# Mutating a minibinder against glutathione peroxidase

The target is glutathione peroxidase: MTSIYTFSARTLGGDTIGLDRYQGKVLLIVNTASQCGFTPQYAGLQKLQDDYASRGFDVLGFPCNQFGKQEPGDAEQIGSFCEKNYGVSFQMFDKIDVNGADAHPLYKYLTGEAPGLLGLEAIKWNFTKFLIGRDGTVLKRYAPLTKPESITDDIEKAL

The starting binder is: GLTAKQAMEYFMMMSNELDKFEKRLSKKLGKKLTKDDIEIYLELFMIFMSAEIKKNPDINKKELRKAMKRALKKVEKIMELKAKAEQ

The two are predicted to dock like this:
């Protein structure tokens, strides 16, 4: 596998889409919280979407529950609560696993292409970010606590 | 383990502590931190915090603050060695 375009994922709305629909775009792929709560991360990600969408950029959000306990109603709350409380309008997908034998194939690919510092740590935190070039290749991985606004220079270079 | 609400609260506590640490590290090293410096210490911090939480999956706020202190001491030592090697 040489790019993200060979994968598909289920949207929060229930449709399965191929990621090849994003050919030619710069993307920021982010594992997000399985339950929307307060964090500047969502506001920062939405600002990146707002600032760069017209120039061929999208944020793709993949909720996961491999950090923190699952609570009743989490699956039903993600899209509505995040949109209502943080103005999130970038594409959100259905909840996935990002580590282990049951990890979504996209995330197995992303971590293989950008394993992080030391190459030993699986994704164990929400808000790990992967920058994708216009050709679907992984350009860079960012730590969970990297603020979205600090990524703007890298986005500009990839556009 | 942590509830989703606790996890998000702890994420914010770590973020706030890192803002303070950035200033202290810059002063200790006697230089403005480069983008590469910041990327390295963020990744190191998350590695050390992951290890702390693995050892204590039900970590509370008081224990989290102590774990952050231990992790940042390790990060600081590594960044000092890196800066020395780059001279």
């Amino acid at each position: 596998m040489t790019s993200i375009y060979t994968f598909s994922a289920r949207t929060l709305g229930g449709d399965t889409i191929g990621l090849d629909r994003y050919q030619g775009k710069v993307l920021l792929i982010v594992n997000t919280a399985s339950q929307c709560g307060f964090t500047p991360q969502y506001a920062g990600l939405q600002k990146l979407q707002d600032d760069y969408a017209s120039r061929g950029f999208d944020v793709l959000g993949f909720p996961c529950n491999q950090f923190g306990k699952q609570e009743p109603g989490d699956a039903e709350q993600i899209g509505s609560f995040c949109e209502k409380n943080y103005g999130v309008s970038f594409q959100m997908f259905d909840k996935i696993d990002v580590n282990g034998a049951d990890a979504h194939p996209l995330y197995k690919y992303l971590t293989g292409e950008a394993p992080g510092l030391l190459g030993l740590e699986a994704i164990k935190w929400n808000f790990t970010k992967f920058l994708i070039g216009r050709d679907g290749t992984v350009l860079k991985r960012y730590a969970p606590l990297t603020k979205p606004e600090s990524i703007t220079d890298d986005i500009e270079k990839a556009l | 383990g942590l509830t989703a609400k606790q996890a998000m609260e702890y994420f914010m506590m770590m973020s706030n502590e890192l803002d303070k640490f950035e200033k202290r590290l810059s002063k200790k090293l006697g230089k403005k931190l480069t983008k590469d410096d910041i990327e390295i210490y963020l990744e190191l911090f998350m590695i050390f915090m992951s290890a702390e939480i693995k050892k204590n999956p039900d970590i509370n706020k008081k224990e989290l603050r102590k774990a952050m202190k231990r992790a940042l001491k390790k990060v600081e030592k590594i960044m000092e060695l890196k800066a020395k090697a780059e001279q």

All structures and outcomes here are computed predictions, not experimental measurements.

## 1. L18F

Leu18, in the binder's first helix, rests against the target's Leu145. Swapping it for phenylalanine brings a large predicted regression from the starting design.

The mutant has no reliable bound arrangement, so there are no new contacts to inspect. The rigid ring may be too bulky for a spot that suits leucine. The starting sequence remains the working design.

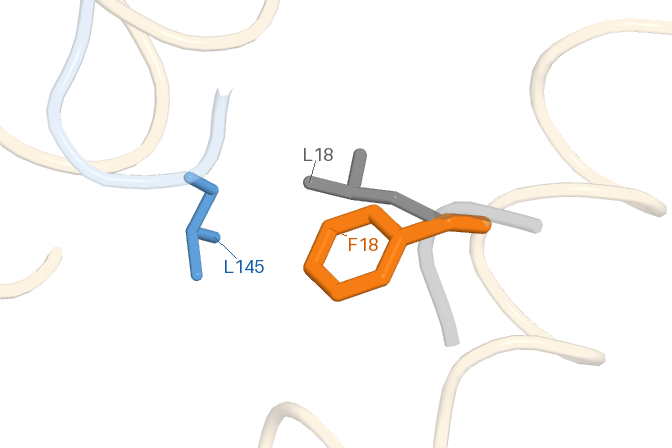
Close-up of L18F, with the old side chain in gray, the new one in orange and the target's Leu145 in blue. In every panel, a dashed line is a polar contact in that particular model; the text counts only contacts that most of the models share.

## 2. L2K

Leu2, in the binder's opening loop, shares a backbone hydrogen bond with the target's Lys69. Consider L2K, which is predicted to worsen binding.

Lys2 only grazes the target's Gly68, the hydrogen bond is gone, and the binder's Met49 loses contact with the target's Trp125. A polar, positive side chain may be unwelcome near Lys69. Leu2 stays.

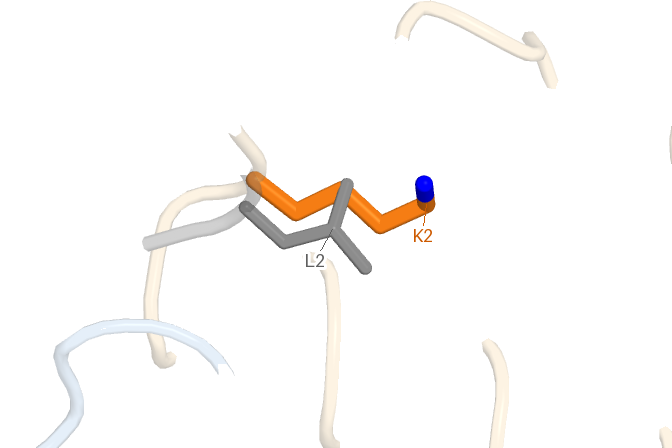
Close-up of L2K, with no target residue near enough to be drawn.

## 3. L42F

Leu42, in the binder's second helix, lies against the target's Leu145 and Thr146. L42F is expected to make a much looser binder than the working design.

No convincing complex emerges, which suggests that there is too little room here for an aromatic ring. The mutation is dropped.

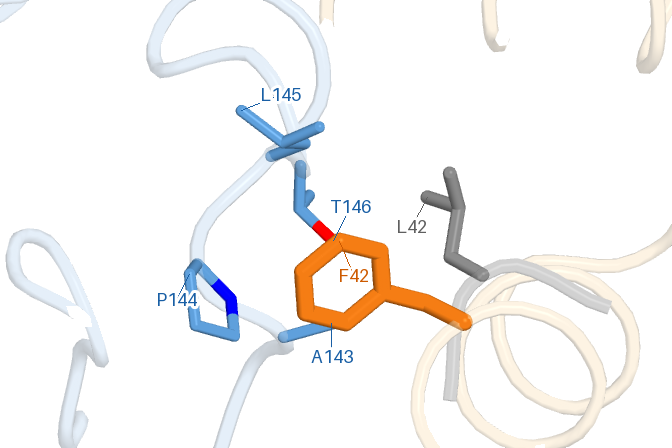
L42F beside the target's Ala143, Pro144, Leu145 and Thr146.

## 4. L44I

Leu44, also in the binder's second helix, touches the target's Leu117. L44I gives essentially no change in predicted binding.

Isoleucine keeps that contact, as befits a similar hydrophobic side chain. Elsewhere, the binder's Met8 and Met12 pick up the target's Ala33 and Phe38, respectively, without evident benefit. The working design keeps leucine.

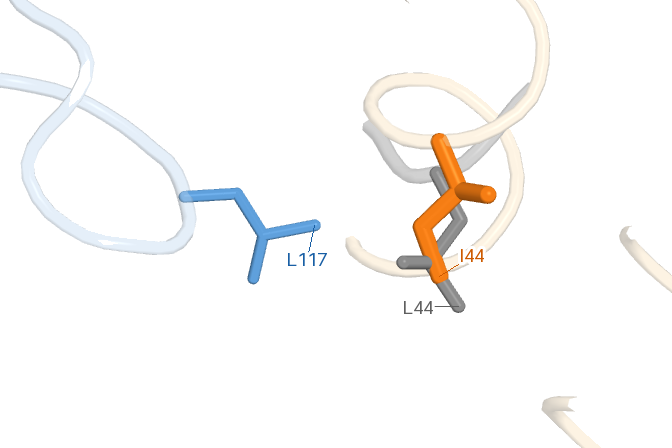
L44I next to the target's Leu117.

## 5. M14V

Met14, in the binder's first helix, leans on the target's Trp125. The predicted affinity of the M14V mutant comes out far behind that of the working design.

The mutant cannot be placed on the target with confidence. Valine probably lacks the reach to cover the tryptophan ring, and its branching next to the backbone suits a helix less well. Met14 stays.

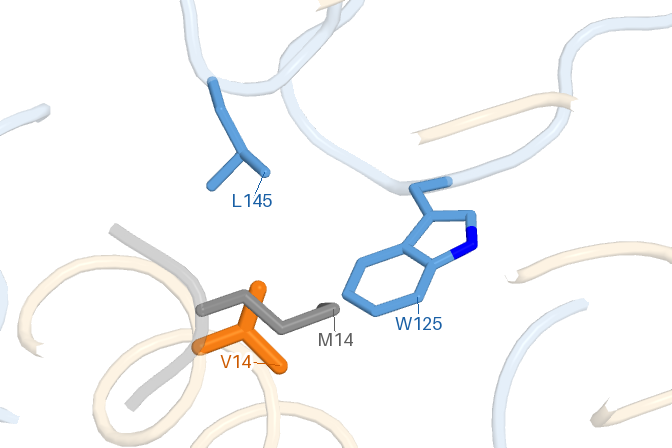
M14V with the target's Trp125 and Leu145.

## 6. L2H

L2H returns to the binder's Leu2 and its backbone hydrogen bond with the target's Lys69. The predicted effect is that binding gets weaker.

Histidine keeps the bond, so the contacts do not explain the decline. Since lysine also does worse, this position may prefer a nonpolar side chain. Leucine is retained.

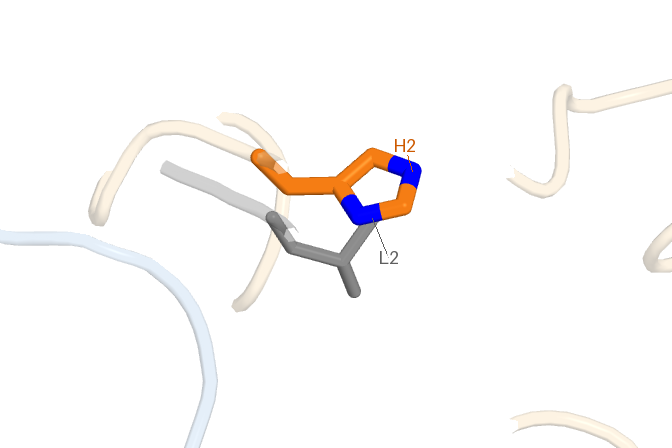
Close-up of L2H, with no target residue in drawing range.

## 7. F11V

Phe11, in the binder's first helix, nestles among the target's Gln41, Phe127, Pro144 and Leu145. With valine in its place, modelled binding takes a large step back.

No dependable binding mode remains. A small valine probably cannot span the largely hydrophobic surface that the ring covers. Phe11 stays.

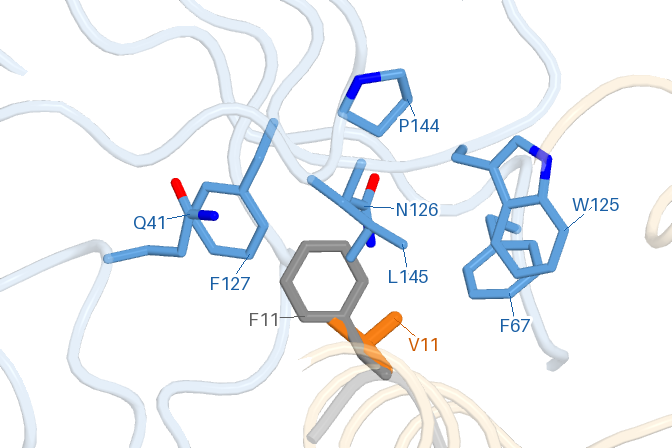
F11V among target residues including Gln41, Trp125, Phe127, Pro144 and Leu145.

## 8. E39Q

Glu39, in the binder's second helix, forms a salt bridge with the target's Lys140 but also sits near the target's negatively charged Asp154. Consider E39Q, which leaves predicted binding about where it was.

The neutral Gln39 instead makes a hydrogen bond to the target's Thr146. That bond and the relief from repulsion may offset the lost salt bridge. The mutation is not kept.

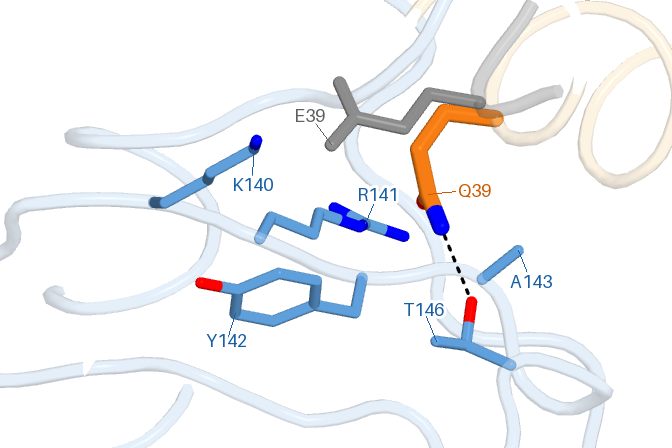
E39Q with target residues including Lys140 and Thr146.

## 9. T3D

Thr3, in the binder's opening loop, only brushes the target's Lys69. T3D is expected to make the binder neither tighter nor looser.

Asp3 has no lasting contact with the target, while the binder's Glu43 gains one with the target's Gly116. Position 3 seems too peripheral for this swap to matter, and threonine stays.

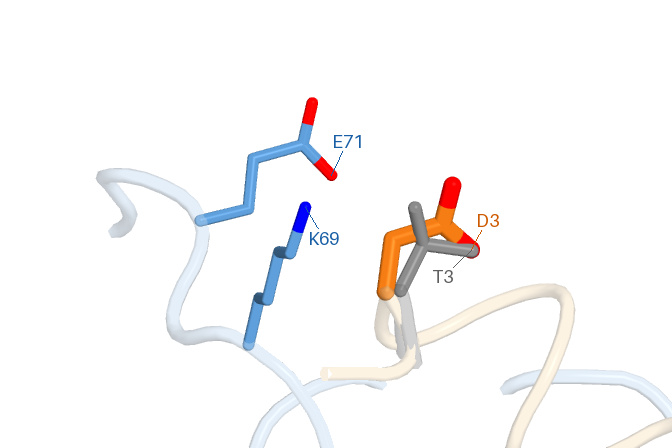
T3D near the target's Lys69 and Glu71.

## 10. L42A

L42A shortens the binder's Leu42, which lies against the target's Leu145 and Thr146. The prediction: a better binder.

Ala42 only skims the target's Ala143 and Thr146, but contacts shift elsewhere. The binder's Leu2 and Phe11 now reach the target's Trp125, and the binder's Ala4 gains a backbone hydrogen bond with the target's Lys69. In exchange, Trp125 loses its contact with the binder's Met49 and its hydrogen bond with the binder's Ser50.

Alanine outperforms leucine, which outperforms phenylalanine, so less bulk here may let the whole binder settle more favorably. L42A joins the working design.

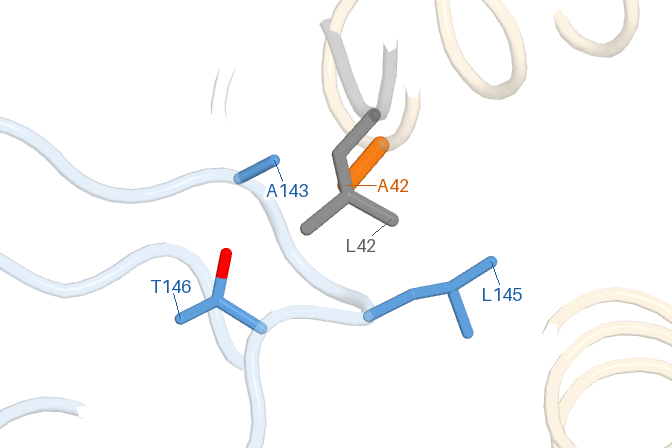
L42A beside the target's Ala143, Leu145 and Thr146.

## 11. M8Q

Met8, in the binder's first helix, now touches the target's Gly37, Thr39 and Phe127. The computed affinity of the M8Q mutant comes out about even with the working design.

Gln8 lies against the target's Gly37 and Phe38 and hydrogen-bonds to their backbone. These polar contacts may roughly repay the lost hydrophobic packing. Met8 stays.

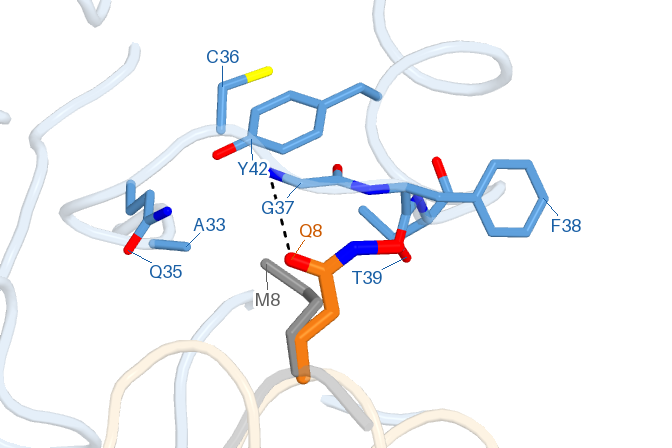
M8Q with target residues including Gly37, Phe38 and Thr39.

## 12. S50Y

Ser50, in the binder's second helix, sits against the target's Lys124 in the working design. The predicted effect of S50Y is that binding gets much stronger.

Tyr50 keeps the Lys124 contact and extends to the target's Ala122, while the binder's Ala4 gains contact with the target's Gln35. The broad ring probably covers alanine and the hydrocarbon stretch of lysine as serine cannot. S50Y is carried forward alongside L42A.

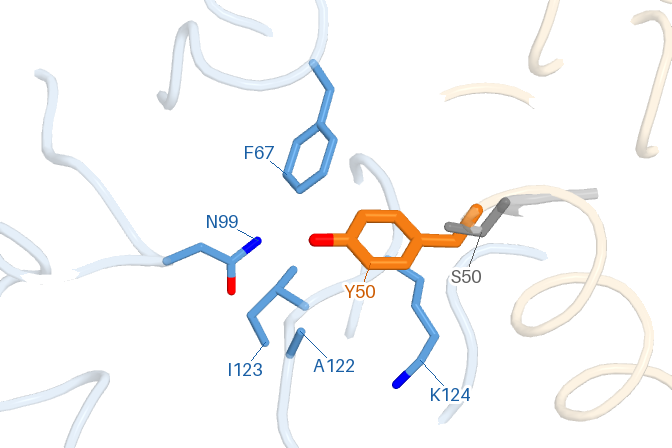
S50Y with target residues including Ala122, Ile123 and Lys124.

## 13. M8Q with Tyr50

The binder's Met8 still touches the target's Gly37, Thr39 and Phe127. In this new background, M8Q brings no real predicted change from the working design.

Glutamine contacts Gly37 and hydrogen-bonds to the backbone of the target's Phe38. Trading packing for a polar contact again looks roughly even, and methionine remains.

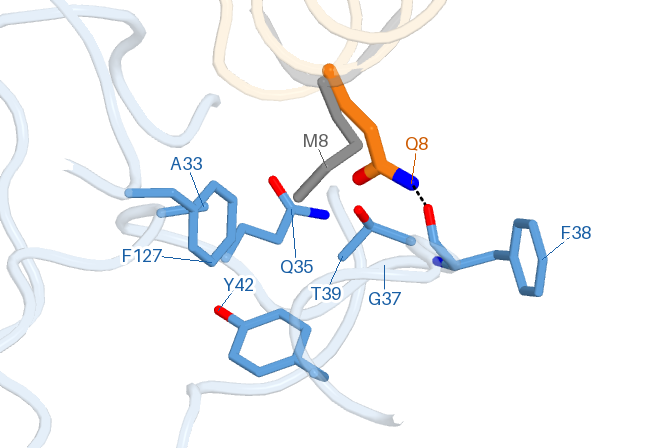
M8Q with target residues including Gly37, Phe38, Thr39 and Phe127.

## 14. L72F

Leu72, in the binder's third helix, makes no persistent contact with the target. Consider L72F, which is predicted to leave binding much the same.

Phe72 does not engage the target either, which probably explains why the extra bulk matters so little. The mutation is not adopted.

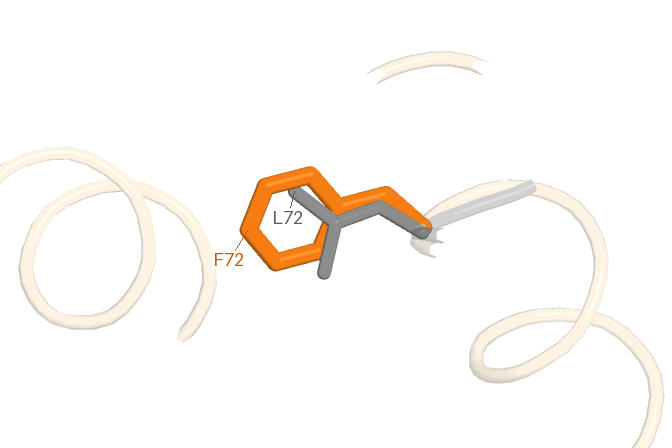
Close-up of L72F, with no target residue close enough to show.

## 15. I47M

Ile47, in the binder's second helix, now presses against the target's Leu120 and Lys124. I47M is predicted to make a far looser binder.

Met47 touches the target's Leu117 instead. The target's Trp125 gains a backbone hydrogen bond with the binder's Met46 and a contact with its Tyr50, but loses the binder's Leu2 and Phe11. The binder's Met8 also leaves the target's Gly37. The compact, branched isoleucine may hold an arrangement that flexible methionine lets slip. Ile47 stays.

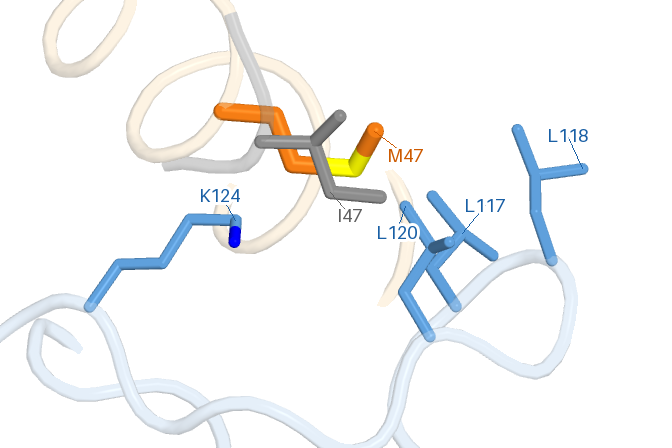
I47M with the target's Leu117, Leu118, Leu120 and Lys124.

## The resulting design

The best design carries L42A and S50Y. It has a confidently modelled interface and is predicted to bind far better than the starting binder.

Its sequence is: GLTAKQAMEYFMMMSNELDKFEKRLSKKLGKKLTKDDIEIYAELFMIFMYAEIKKNPDINKKELRKAMKRALKKVEKIMELKAKAEQ

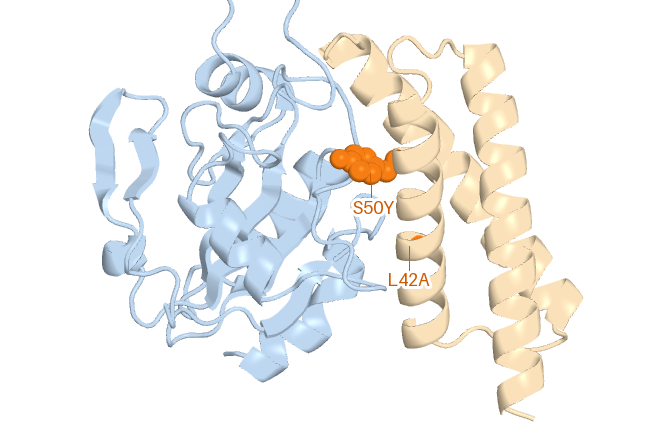
The whole final complex, with the target in pale blue, the binder in pale orange and the side chains changed by L42A and S50Y as orange spheres.

## What this target wants

The predictions favor hydrophobic coverage of the target's Trp125, Phe127, Pro144 and Leu145. On the binder's first helix, that means an aromatic ring at position 11, a long, flexible side chain at 14 and leucine rather than phenylalanine at 18. The binder's Phe45, Met46 and Ile53 cover the same patch, though they are untested.

On the second helix, the predictions favor a small residue at 42, isoleucine at 47 and tyrosine at 50, against the target's Ala122 and Lys124. In the binder's opening loop, they prefer leucine at 2 to lysine or histidine. Binder positions 3, 8, 39, 44 and 72 tolerate the mutations tried without gaining from them.

For predicted binding, the changes to avoid are phenylalanine at binder position 18 or 42, valine at 11 or 14, and methionine at 47. Side-chain size has to suit each spot: the predictions reward less bulk at 42 and more at 50.